Covering a greasy patch on a protein is hard when polar and charged groups sit among the grease, because burying those groups costs them their water. That is the problem posed by this site on holo-ACP synthase from an unclassified Streptomyces, where strands rich in valine and leucine lie beside helices carrying arginine and lysine. Every structure and binding outcome here comes from computer prediction, and none has been measured.

The target sequence is: MSIPERLAGAWAALRGGGRGAGPVPVRVGPGAGPVPVRVGLDLLSVTRFERIARHPGGRRMVFRPDELVYAESLGEERRAEHLAGRFCAKEAVAKALGHGLGQGLGWRDIEITRDGLGAPGARLHGRAQHLADLQGVTGVVLSLSHQDGLAVCVAVAHGAFGRSHNRRRET

The starting binder, 65 residues long, is: MEKISKEIFKNPEIKKSMKKVVKSSKKDAKKDFKKLAEAIKKFVKKDYGLKVEPFSDNPRFKIES

The binder has three helices and a long tail. Its first helix lies against the target's Val141, Val156 and His158, its second against the stretch from Ser143 to Val154, and its third against Val39 to Leu43. The tail reaches toward the target's Arg48 and Lys95. Each mutant is made from the working design, the best one so far, and compared with it.

Should F61A be made, recognition of the target is predicted to continue about unaltered. In the binder's tail, Phe61 covers the target's Leu43, Leu44, Ser45 and Leu150, whereas alanine only grazes Arg15. The pose shifts, and binder Val52 finds target Val28, which may offset the loss. The edit is not kept.

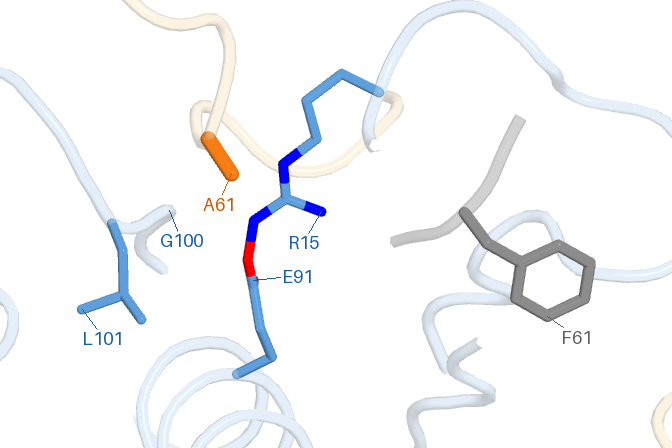
F61A near target Arg15, Glu91 and Leu101, with the old binder laid onto the new pose, the old side chain in gray, the new one in orange and target residues in blue. In every panel, a dashed line is a polar contact in that particular model; a bond that most other predictions lack is treated as absent in the text.

The binder next receives K23I + I63K, and the predicted outcome is a decline. Lys23, in the second helix, rests against the target's Gln147, while Ile63 in the tail brushes the target's Arg48. The mutant cannot be placed reliably. Putting a greasy group by an amide and a positive charge by an arginine could each be unhelpful.

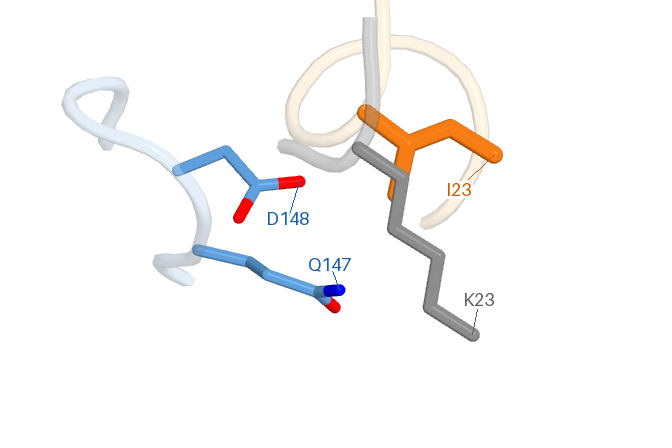
K23I beside target Gln147 and Asp148.

With V21A + L50F, modelled binding suffers. Val21 of the second helix meets the target's Val152, and Leu50 in the tail has no stable partner. No dependable complex emerges. Alanine may leave a hydrophobic gap, though the added ring could also be responsible.

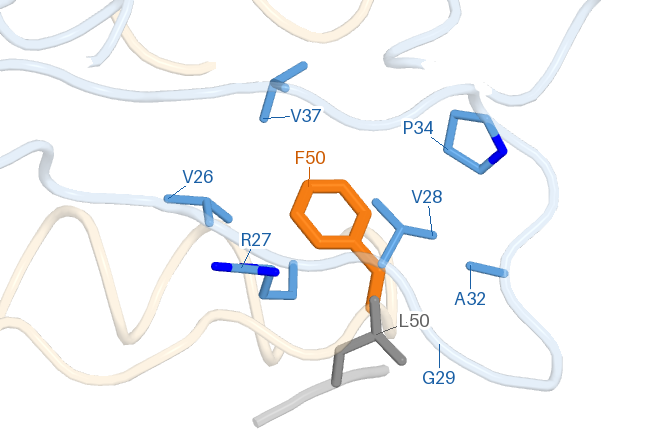
L50F near target Val26, Val28 and Val37, with the mutant laid onto the earlier design's pose.

Our calculations indicate that M18F + K62Y disfavors complex formation. Met18, in the second helix, lies across the target's Ser143, Leu144, Val152 and Val154. Lys62 in the tail contacts the target's Gly16 and hydrogen-bonds to Arg48 through its backbone. The mutant's position is uncertain, and perhaps a rigid ring cannot follow the surface as methionine does.

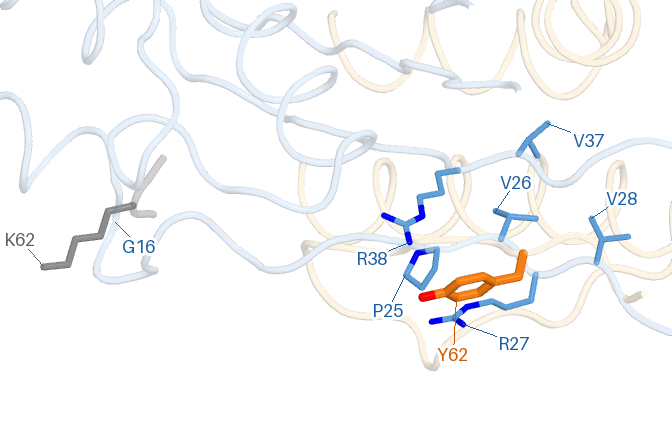
K62Y near target Gly16, Val26 and Arg38, with the mutant laid onto the earlier design's pose.

The M1N + M18V mutant should bind less avidly than the working design. Met1, at the binder's tip, only skims the target's His158, so the short, branched valine at 18 is the likelier cause. Again there is no trustworthy pose. Both replacements for Met18 lack its flexible reach, though neither is tested alone.

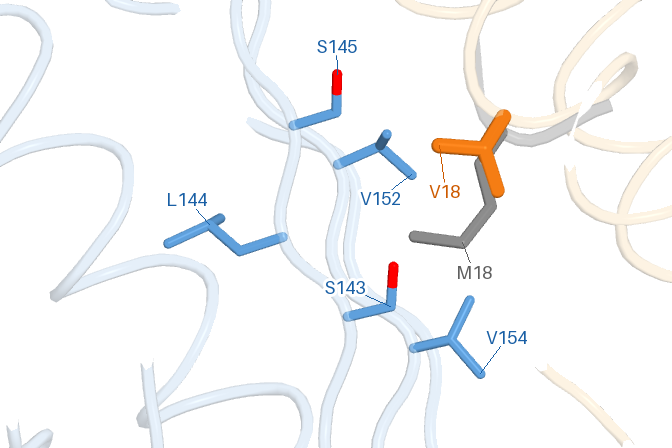
M18V among target Ser143, Leu144, Val152 and Val154.

Should V21P + L50W be made, predicted recognition deteriorates sharply. Proline replaces the valine that meets target Val152, tryptophan replaces the unengaged leucine, and the mutant finds no convincing placement. Proline lacks the amide hydrogen that a helix relies on, so it plausibly distorts the second helix. The bulky indole may add trouble.

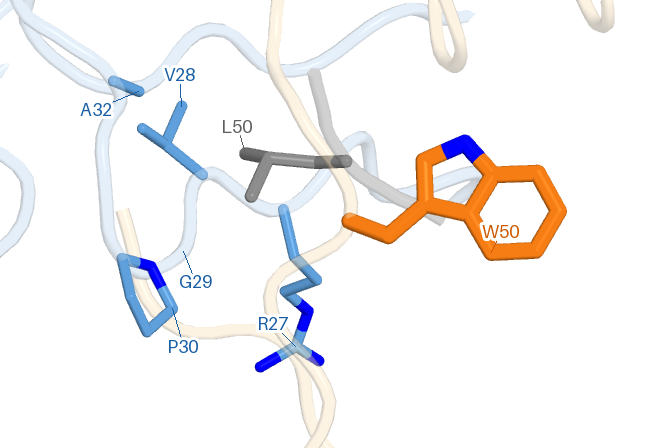
L50W near target Arg27, Val28 and Pro30, with the mutant laid onto the earlier design's pose.

The tail is changed by P54V + D57S + K62N, and the computed outcome is an improvement. Pro54 has no steady contact, while valine lightly touches the target's Val39 and Leu41. Ser57 and Asn62 sit more loosely than their predecessors against target Lys95 and Arg48. As the pose shifts, binder Val52 meets target Val37, and binder Glu53 gains a backbone hydrogen bond with Val37 and a salt bridge to Arg38. Removing proline may let the tail lie along this strand, but the edits share the credit. This becomes the working design.

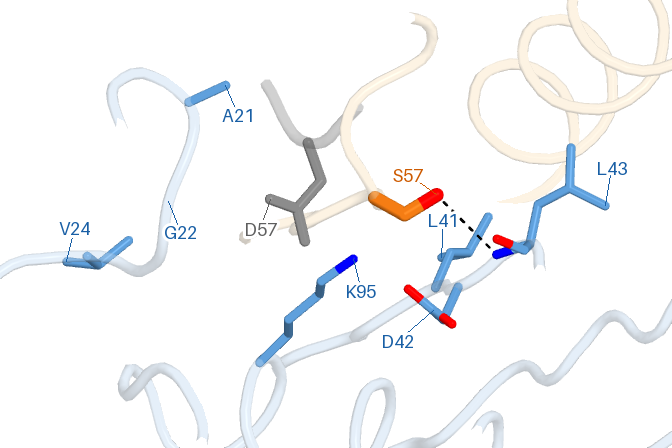
D57S near target Leu41, Asp42, Leu43 and Lys95.

On the matter of F9M + E53L, predicted binding is essentially unaffected, and the pair is set aside. In the first helix, methionine covers what Phe9 does: the target's Val141 to Ser143, Val154 and Val156. Leu53 gives up the salt bridge to target Arg38 and the backbone bond with Val37, but keeps one with Val39, while binder Ser56 reaches Leu41. Neither the ring nor the salt bridge appears essential.

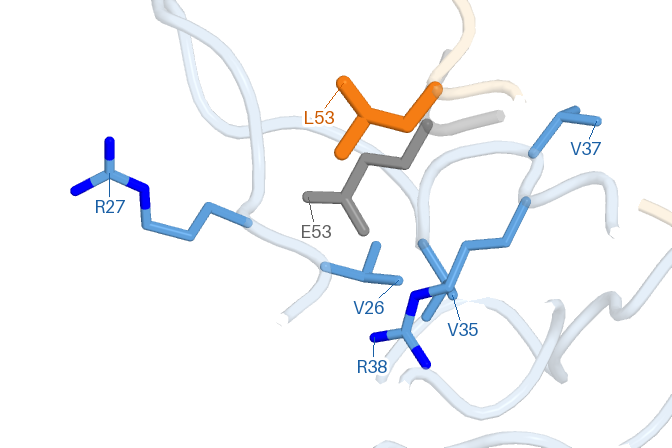
E53L beside target Val35, Val37 and Arg38.

Our calculations indicate that M1V + S5L works against the complex. Residue 1 moves from the target's Pro36 to His158 and Phe161. Leu5, in the first helix, touches target Val156 and His158 just as serine does. The pose shifts, adding some contacts but parting binder Val52 from target Val37. Leucine may be too large to let this helix sit close.

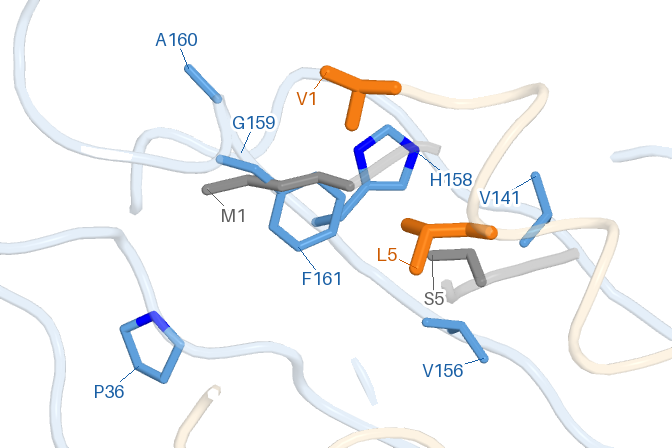
S5L + M1V near target Pro36, Val156, His158 and Phe161.

The M1S mutant should bind more avidly than the working design, and it is carried forward. Met1 leans on the target's Pro36, whereas serine only brushes Val35, His158 and Gly159, and binder Phe55 loses touch with target Arg38. The contacts do not explain the gain, though a small polar residue may suit a chain end.

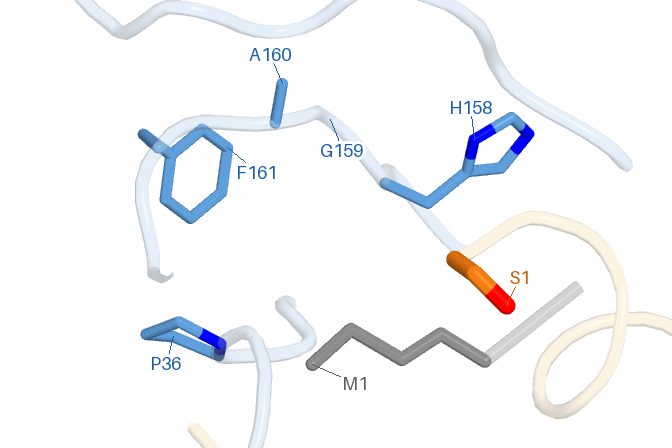
M1S near target Pro36, His158 and Gly159.

Should S5A + F33Y be made, recognition is expected to improve. Ala5 touches the target's His158 as well as Val156, and alanine favors a helix more than serine does. In the third helix, Tyr33 retains phenylalanine's contacts with target Leu41, Asp42, Leu43 and Val152, and adds hydrogen bonds to the backbone of Leu41 and Asp42. Its hydroxyl probably satisfies polar groups beside the greasy patch. Binder Ser57 also gains a backbone bond to target Lys95. The edits are not tested apart, and both join the working design.

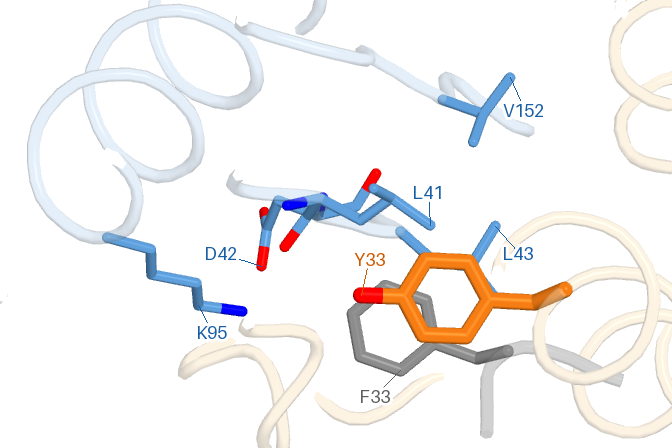
F33Y among target Leu41, Asp42, Leu43 and Val152.

The next edit is K51D, and the predicted outcome is no real change. Neither side chain at this tail position holds a contact with the target, which probably explains why reversing the charge matters so little. A backbone bond from binder Asn62 to target Arg48 disappears without evident cost. Lys51 stays.

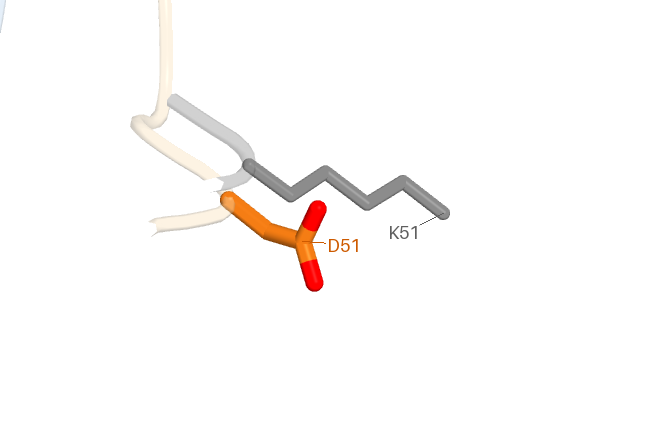
K51D, with no target residue close enough to be drawn.

With E2W + V21L + E64D, modelled binding suffers badly. Trp2 meets the target's His158 as glutamate does, and Asp64 loses a faint contact with Arg48. Leu21 reaches target Leu43 in addition to Val152, but binder Val22 lets go of Leu150 and Ala151, and binder Tyr33 loses its bond to Asp42. The longer leucine may wedge its neighbors away, although the blame cannot be isolated.

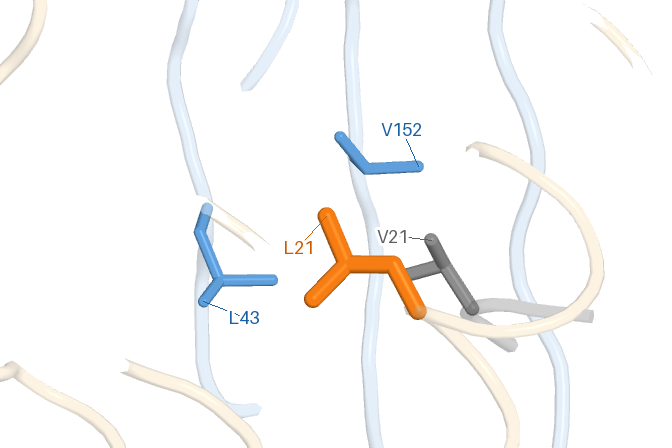
V21L against target Leu43 and Val152.

Our calculations indicate that L36M strongly disfavors complex formation. Leu36, in the third helix, sits on the target's Leu41 and Val154. Methionine keeps both and adds Val152, yet binder Val22 loses target Leu150, binder Ser57 loses its bond to Lys95, and binder Phe61 leaves Arg48. This spot seems to need leucine's compact, branched shape, and a longer reach does not compensate.

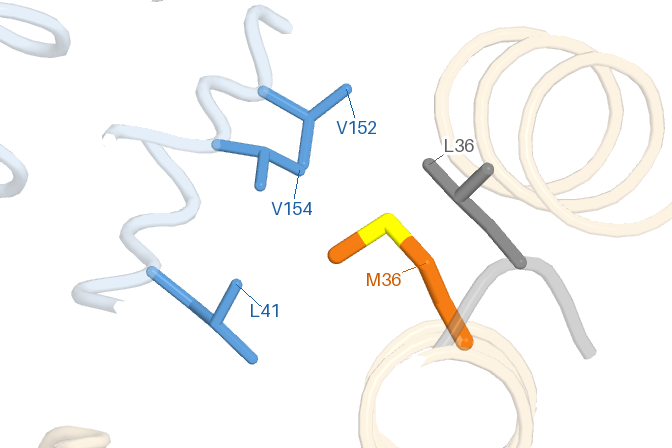
L36M against target Leu41, Val152 and Val154.

The F9A + F55D mutant should bind more avidly than the working design, and it takes over that role. Ala9 only grazes target Val141 to Ser143, but binder Ala5 and Lys6 now reach Val141, and binder Met18 reaches Ser145, as though the helices settle closer. In the tail, Asp55 drops phenylalanine's contact with target Arg38 while keeping the backbone bonds with Val39 and Leu41. It also stays against target Lys95, where a negative charge may be welcome. Either edit could be driving the gain.

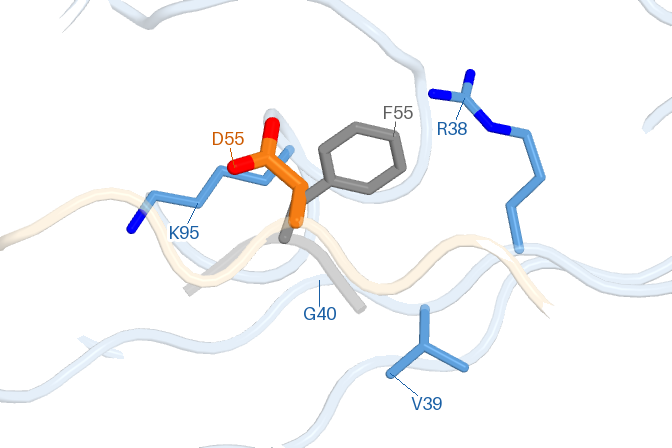
F55D near target Arg38, Val39, Gly40 and Lys95.

Should K19Q + P59V be made, predicted recognition continues much as before. Position 19 in the second helix just skims the target's Ser145 with either residue, and valine replaces the tail's proline against target Leu43. Binder Arg60 loses contact with target Arg15. Both swaps preserve their local contacts, and neither is retained.

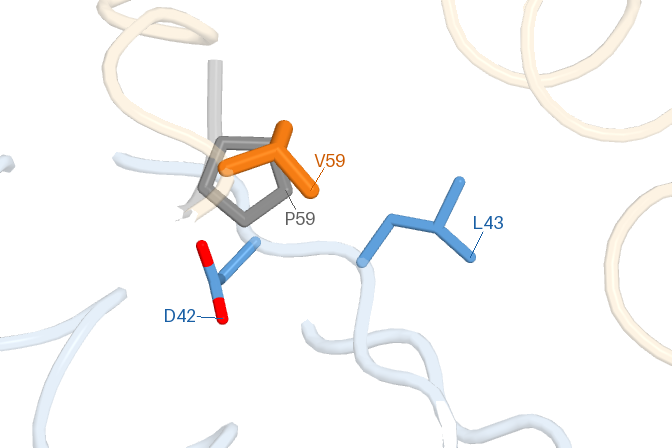
P59V beside target Asp42 and Leu43.

On the matter of S65D, computed binding is about the same. At the end of the tail, serine's hydrogen bond to the target's Arg48 becomes a salt bridge. A charge pair at a mobile terminus may gain little over its interactions with water, and Ser65 remains.

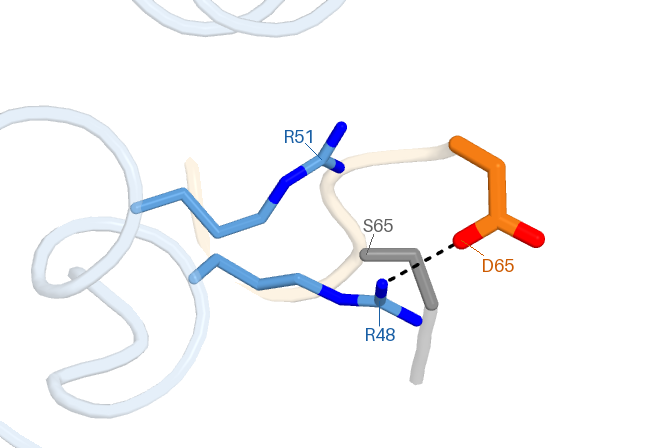
S65D near target Arg48 and Arg51, with the old binder laid onto the new pose.

The best design overall carries M1S + S5A + F9A + F33Y + P54V + F55D + D57S + K62N. It is predicted to bind far better than the starting design, with a confidently modelled interface.

Its sequence is: SEKIAKEIAKNPEIKKSMKKVVKSSKKDAKKDYKKLAEAIKKFVKKDYGLKVEVDSSNPRFNIES

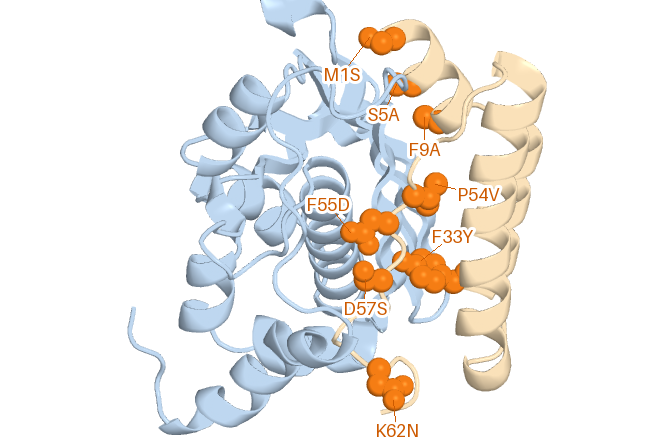
The whole final complex, with the target in pale blue, the binder in pale orange and the side chains that differ from the start as orange spheres.

For this target, the predictions favor a closely fitted hydrophobic center. Binder Met18, Val21, Val22, Leu36 and Ile40 cover the target's strands around Leu41, Val152 and Val154. Leucine at 36 has the most direct support, and every mutant that alters 18 or 21 fares worse, though always with other edits present. At 33, the favored design has a tyrosine that both covers the surface and hydrogen-bonds to its backbone.

Near the target's Val141, Val156 and His158, the predictions lean toward small residues: serine at binder position 1 and alanine at 5 and 9. They also favor a tail whose backbone pairs with target Val39 and Leu41 through positions 53 and 55, with valine in place of proline at 54 and aspartate near target Lys95. Charge changes at binder positions 51 and 65 offer little. The things to avoid are proline within the second helix, reshaped side chains in the hydrophobic center, and extra bulk chosen only because it touches more of the target.